The target was a bacterial phosphoesterase.

Target sequence: MTIKAGILSDTHLSRVDDVFRQQVELCFAGCEVIIHAGDLTDISVLDAFNGKKVYAVHGNMCGSSASLALPGEESFELERLTIGLTHGSQLGRDIEGALLALFPAADCIVYGHTHRPVCHSYGGTLVINPGSFRGTGRFGAPGTYAILEIDDRLRGSIHEVPRL

Starting minibinder: MDLSRAGNDRAFGAARRELERLKRAKTPEAFREARDGFNREAMRFFAAITMANQRGLISDEILKGYQMAYIRLGTEFKAEFNRKAHAAQ

The predicted pose of the binder on its target:
């Protein structure tokens, strides 16, 4: 039927707080699946997604709790579609070219690192960067996230995180 | 380092072995194992050549050449993976 996945990255939290928990509820209430593209920073951030299936990778920080608990890249299936997931910090300047080389079987590739939201098709593969879930302050840019919807089609969209 | 000929063959050998593993694979689990192996070897390789480029040991041109060669190999992998996934449906 329809699967809805919430996609976020670059949360940069040492622990879950009430603001983050409220934002997660608002952004991802209808999502059965969560995809976190790295830079959590602490593995406990994933506790905010209890009751959902979570796919996550570690980000830039070697030796962090996330890097000890999570892979650097992962491929998995949602329905009959293959999703490739990595943070992307080690892929250089032409990151999308490297992503396609990295995940040749993927129907959708999710990455993070750049903090720039991206949602477009490249070579028949949907490429998504949710941007940074953490914004740049009260008067700066808001955080962003993505929603991936899987039914007869594969559709991605970028959204702003509610300021609370 | 010599990345232009024999080095290229050695650098891609592990990923090419995963393509051969995929070609021999007969179950969906084996297809996924070959994919995961390919992804791991590609990530290891790209981490290394990106670092070499950042340190000035290889040019942007050489880095791009490796990306293009890997995309060609990956295209072959994708075609084989999709063919097997359709047959398993």
């Amino acid at each position: 039927m329809t699967i809805k996945a919430g996609i976020l990255s670059d949360t940069h939290l040492s622990r879950v707080d009430d603001v983050f928990r409220q934002q997660v509820e608002l952004c991802f209430a209808g999502c059965e699946v969560i995809i976190h593209a790295g830079d959590l920073t602490d593995i406990s951030v994933l506790d905010a997604f209890n009751g959902k299936k979570v796919y996550a990778v570690h980000g830039n920080m070697c030796g962090s709790s996330a890097s000890l608990a999570l892979p650097g890249e992962e491929s998995f299936e949602l329905e009959r579609l293959t999703i490739g997931l990595t943070h992307g910090s080690q892929l250089g300047r032409d990151i999308e070219g490297a992503l396609l080389a990295l995940f040749p079987a993927a129907d959708c590739i999710v990455y993070g690192h750049t903090h720039r939201p991206v949602c477009h098709s490249y070579g028949g593969t949907l490429v998504i960067n949710p941007g940074s879930f953490r914004g740049t302050g009260r008067f700066g840019a808001p955080g962003t996230y993505a929603i991936l919807e899987i039914d007869d089609r594969l559709r991605g969209s970028i959204h702003e995180v509610p300021r609370l | 380092m010599d990345l232009s000929r024999a080095g290229n063959d050695r650098a891609f050998g592990a990923a090419r072995r995963e393509l051969e593993r995929l070609k021999r694979a007969k179950t969906p689990e084996a297809f996924r194992e070959a994919r995961d192996g390919f992804n791991r070897e590609a990530m290891r390789f790209f981490a290394a050549i990106t670092m070499a480029n950042q340190r000035g040991l290889i040019s942007d041109e050489i880095l791009k050449g490796y990306q293009m060669a890997y995309i060609r190999l990956g295209t072959e992998f994708k075609a084989e993976f999709n063919r097997k996934a359709h047959a398993a449906q």

All structures and binding effects described here were computed, and would need testing in the lab.

The first step applied R35K+K78Y to the starting design, the initial template. Binder residues Arg35 (helix 2) and Lys78 (helix 3) had no assignable contacts, because the template could not be placed reliably on the target. The modelled interaction got weaker. The variant's placement was also uncertain, leaving the cause unclear.

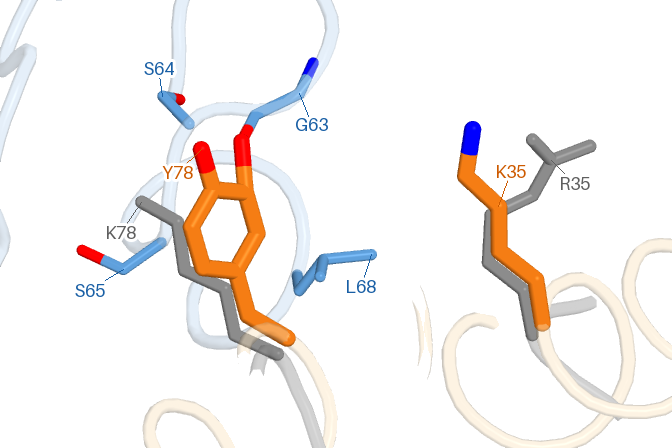
R35K+K78Y near target Ser64, Ser65 and Leu68, overlaid with old side chains in gray, new ones in orange and target residues in blue. Throughout, dashed lines are the polar contacts of just the one model drawn; some don't hold up in repeat predictions, and the text doesn't count them.

Q67M+A69E changed two helix 3 residues with no known partners. This variant was predicted to bind more weakly and was dropped. It offered no dependable structure to explain why.

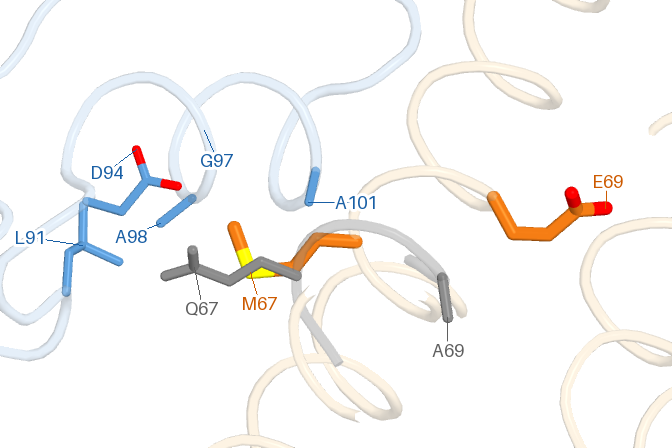
Q67M+A69E with target Leu91, Asp94, Ala98 and Ala101.

R35H+D60S replaced Arg35 together with Asp60 of helix 3, whose contacts were equally undefined. Predicted binding weakened, and the binder's position remained unresolved.

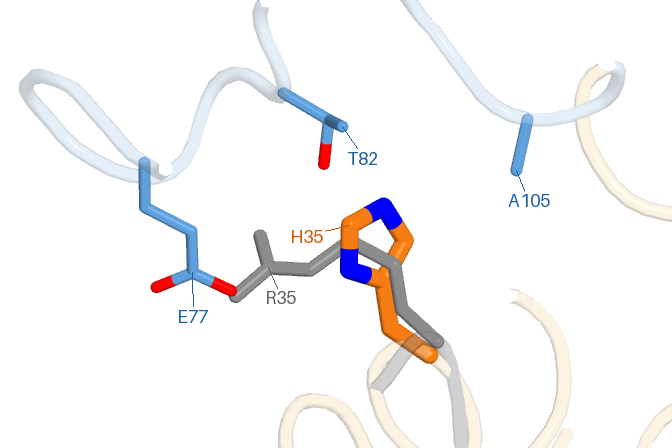
Overlay of R35H with target Glu77, Thr82 and Ala105.

A42W put a large aromatic ring on helix 2, where Ala42 had no established contacts. The result was a weaker modelled interaction, again without a trustworthy pose to interpret.

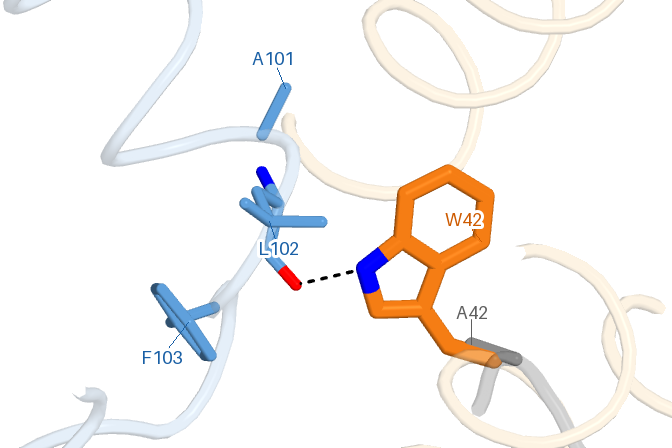
Overlay of A42W with target Ala101, Leu102 and Phe103.

A85M+H86D altered the end of helix 3, where neither Ala85 nor His86 had an identifiable partner. The modelled interaction became much stronger, and the variant became the template. The binder now had a defined pose, with Met85 resting against target Arg80 and Asp86 forming a salt bridge to it. Arginine offers both a hydrocarbon stalk and a charged tip, so a nonpolar and an acidic residue probably suited it together, although their contributions were not separated.

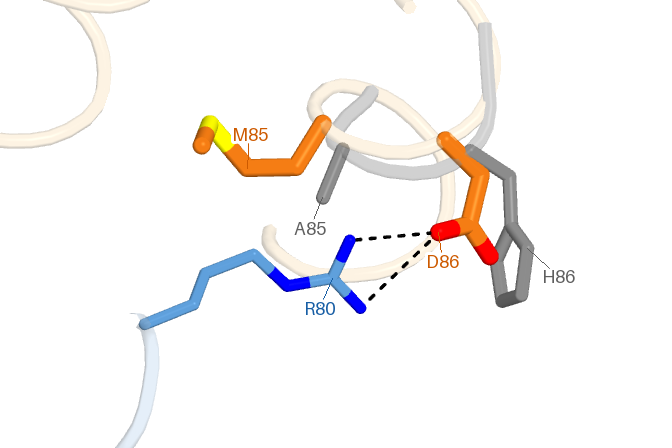
Overlay of A85M+H86D with target Arg80.

In the new template, Asn39 of helix 2 hydrogen-bonded to target Ser75, and Asp86 paired with target Arg80. N39W+D86Q replaced both and was predicted to bind far more weakly. No reliable pose remained. Bulk at a small polar site, loss of the negative charge, or both may have been responsible.

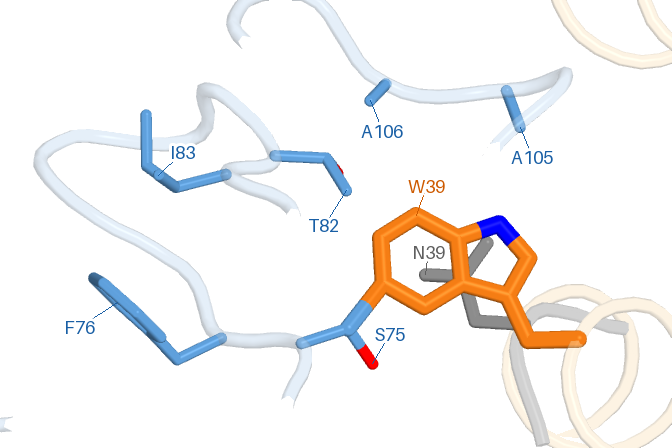
N39W with target Ser75, Phe76, Thr82 and Ala105.

D36R+A47G changed two helix 2 residues: Asp36 had no consistent partner, and Ala47 only grazed target Glu73 and Leu102. Predicted binding grew tighter, and both mutations were carried forward. Arg36 formed a salt bridge with target Glu77, which binder Arg32 stopped touching, while Gly47 made no lasting contact. Binder Arg35 and Asn39 also gained contacts with target Thr82, and binder Asn82 a hydrogen bond to target Arg80. Turning a negative charge positive beside a glutamate was a plausible cause, but neither mutation was tried alone.

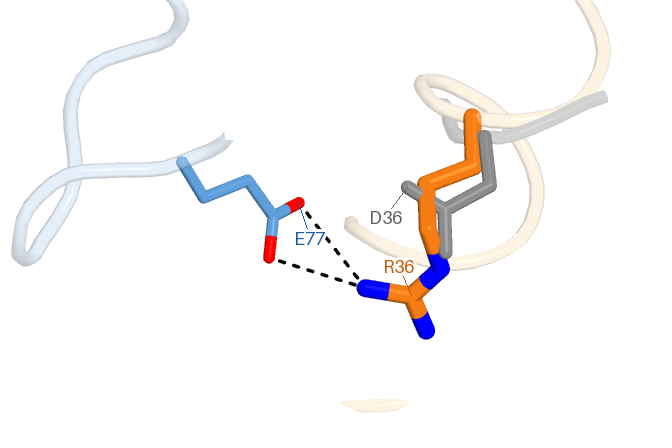
D36R with target Glu77.

The next step, I71M+D86W, replaced Ile71 of helix 3, which lay against target Leu100 and Ala101, and Asp86, the partner of target Arg80. The modelled interaction weakened sharply, and the binder lost its defined position. Tryptophan could not supply the salt bridge, and flexible methionine may have fitted less well than branched isoleucine.

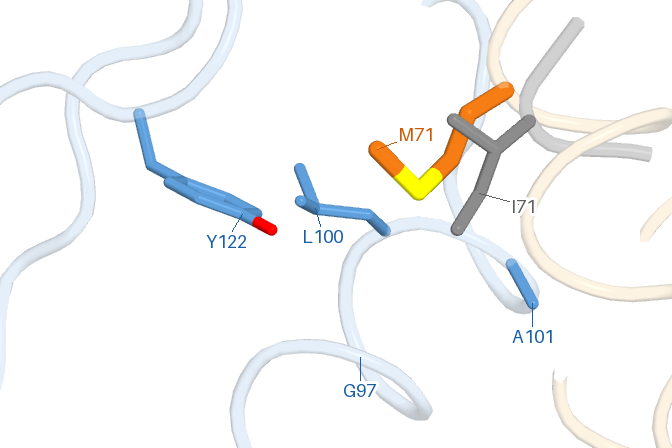
I71M with target Gly97, Leu100, Ala101 and Tyr122.

R35K was then tried alone. Arg35 had formed a salt bridge with target Glu77, hydrogen-bonded to the backbone of target Arg80 and leaned on target Thr82. The variant was predicted to bind much more weakly. Lys35 instead engaged target Thr82, Ala105 and Asp107, while binder Asn39 gave up its hydrogen bonds to target Ser75 and Thr82 for contacts with Ala105. Positive charge was apparently not enough, perhaps because arginine's broad guanidinium group could span partners that lysine's single amine could not.

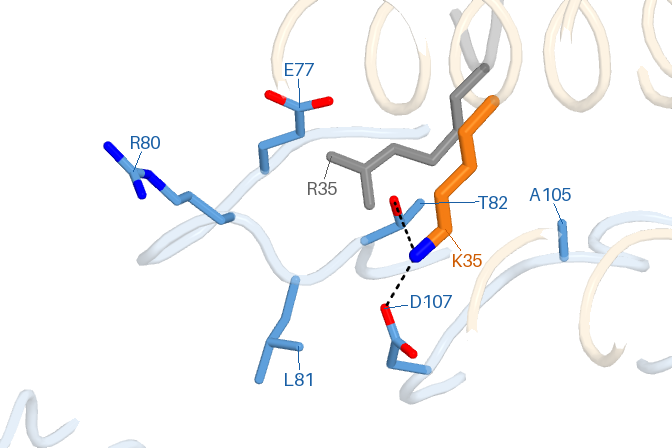
R35K with target Glu77, Arg80, Thr82, Ala105 and Asp107.

F81L shrank a helix 3 residue that only brushed target Arg80. Predicted binding became far weaker. Leu81 had no persistent contact, and binder Asn82 and Met85 both lost hold of target Arg80, despite some new contacts elsewhere. The phenylalanine ring may have helped position this end of the helix, even though it contributed little direct contact.

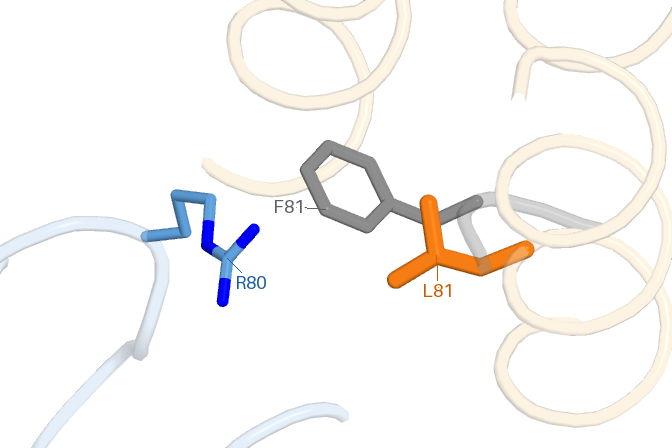
F81L with target Arg80.

A42L+I71T enlarged Ala42, which sat against target Pro104, and put a smaller, polar residue in place of Ile71, which covered target Leu100 and Ala101. A much weaker modelled interaction followed, with no credible pose. Leucine may have crowded the proline, and threonine may have sacrificed nonpolar packing.

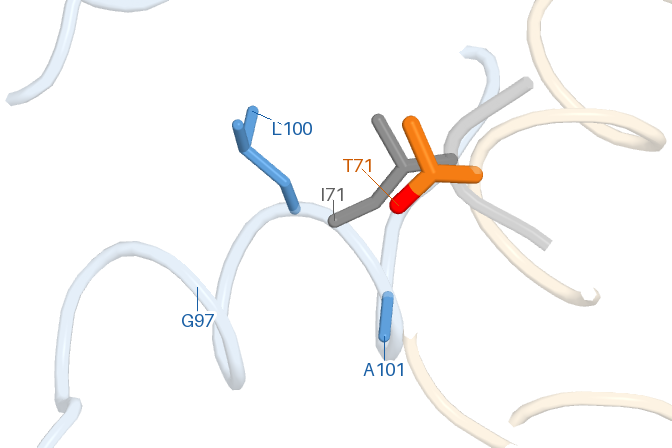
I71T with target Gly97, Leu100 and Ala101.

G74L+M85Y enlarged two helix 3 residues. Gly74 had lightly touched target Pro104 and Ala105, and Met85 had lain along target Arg80. This variant was expected to bind far more weakly and could not be placed with confidence. Glycine possibly let the helix approach the target loop more closely than leucine allowed, though the tyrosine could also have contributed.

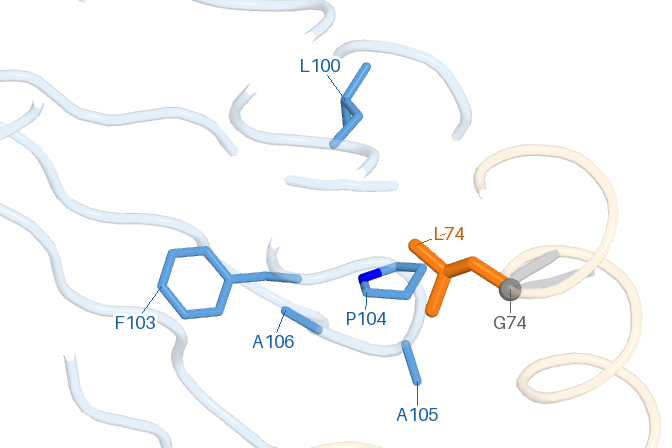
Overlay of G74L with target Leu100, Phe103, Pro104 and Ala105.

G74Y+D86M changed the same glycine beside the target loop, along with the aspartate that paired with target Arg80. The modelled interaction got much weaker, and the pose became uncertain. This fitted both a lack of room at binder position 74 and a need for an acid at 86, without distinguishing them.

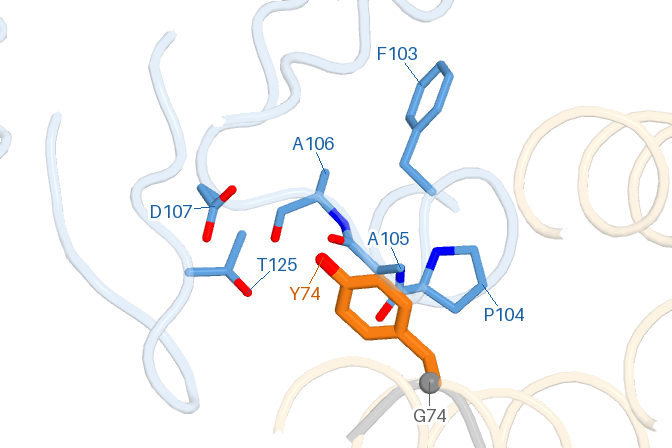
Overlay of G74Y with target Pro104, Ala105, Asp107 and Thr125.

F81Q+M85E made polar substitutions at Phe81, which skimmed target Arg80, and Met85, which packed against it. The pair weakened predicted binding greatly. Neither new residue kept a steady contact, binder Asn39 and Asn82 lost their hydrogen bonds to the target, and binder Arg32 came close to the like-charged Arg80. Adding an acid near that arginine thus seemed unable to make up for the lost nonpolar side chains.

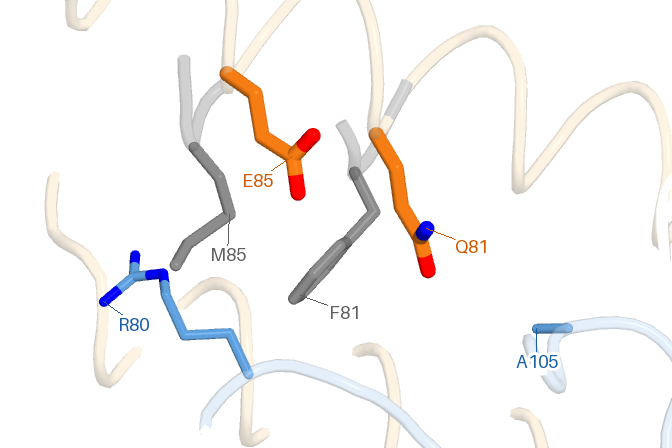
F81Q+M85E with target Arg80 and Ala105.

R36K+A42K introduced lysines in place of Arg36, salt-bridged to target Glu77, and Ala42, seated on target Pro104. Computed binding was far weaker, and no dependable pose emerged. A long, charged side chain probably fitted poorly against the proline, although losing the arginine may also have mattered.

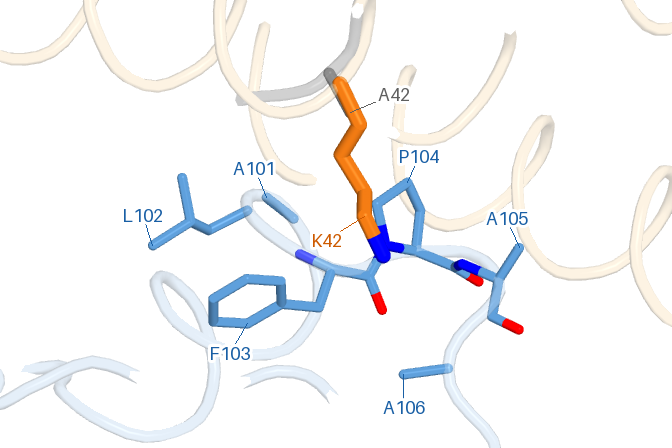
Overlay of A42K with target Leu102, Phe103, Pro104 and Ala105.

Y70I replaced Tyr70 of helix 3, which made only glancing contact with target Ala101 and Pro104. The variant was predicted to bind much more tightly and became the template. Ile70 packed against both residues, suggesting that a compact, branched side chain matched this nonpolar patch better than a long aromatic one. Elsewhere, binder Phe46 reached target Leu91, and binder Arg35 packed along target Glu77 and hydrogen-bonded to target Thr82. Binder Asn39 and Met43 lost their contacts with target Thr82 and Glu73, respectively.

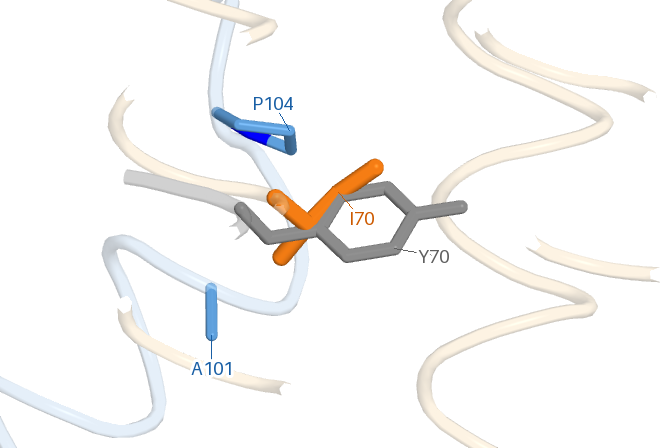
Y70I with target Ala101 and Pro104.

The best design overall carried D36R+A47G+Y70I+A85M+H86D. It had a confidently modelled interface and was predicted to bind far more tightly than the start.

Its sequence was: MDLSRAGNDRAFGAARRELERLKRAKTPEAFREARRGFNREAMRFFGAITMANQRGLISDEILKGYQMAIIRLGTEFKAEFNRKMDAAQ

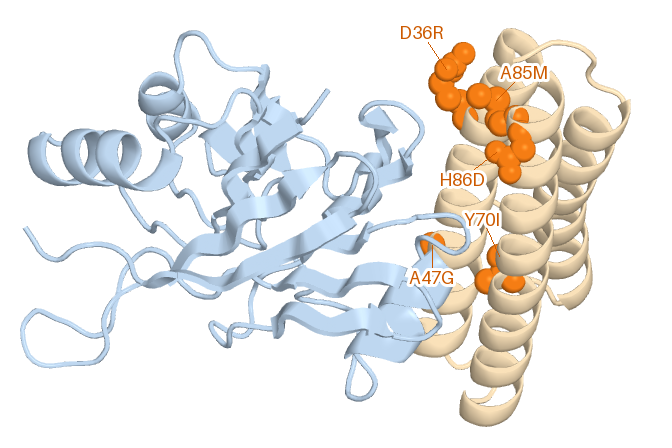
The final complex, with the target in pale blue, the binder in pale orange and side chains that differ from the start as orange spheres.

The predictions favored a binder whose helices 2 and 3 presented a close-fitting nonpolar face to the target's helix and loop from Ala98 to Ala105. Binder Phe38, Ala42, Met43, Phe46, Ile70 and Ile71 supplied that face, with isoleucine clearly preferred over tyrosine at 70. Complementary polar groups surrounded it: binder Arg35 and Arg36 paired with target Glu77, binder Lys64 with target Asp94, binder Asn39 with target Ser75, and binder Lys78 with the backbone of target Ala106. Target Arg80 was met by nonpolar Met85, acidic Asp86 and a backbone hydrogen bond from Asn82 of the binder.

Single mutations argued most clearly against lysine at binder position 35 and leucine at 81, where the predictions preferred arginine and phenylalanine. Less directly, since the evidence came mostly from paired mutations, they favored keeping positions 42 and 74 small, and avoiding bulk at 39, replacement of Ile71 and loss of the acid at 86.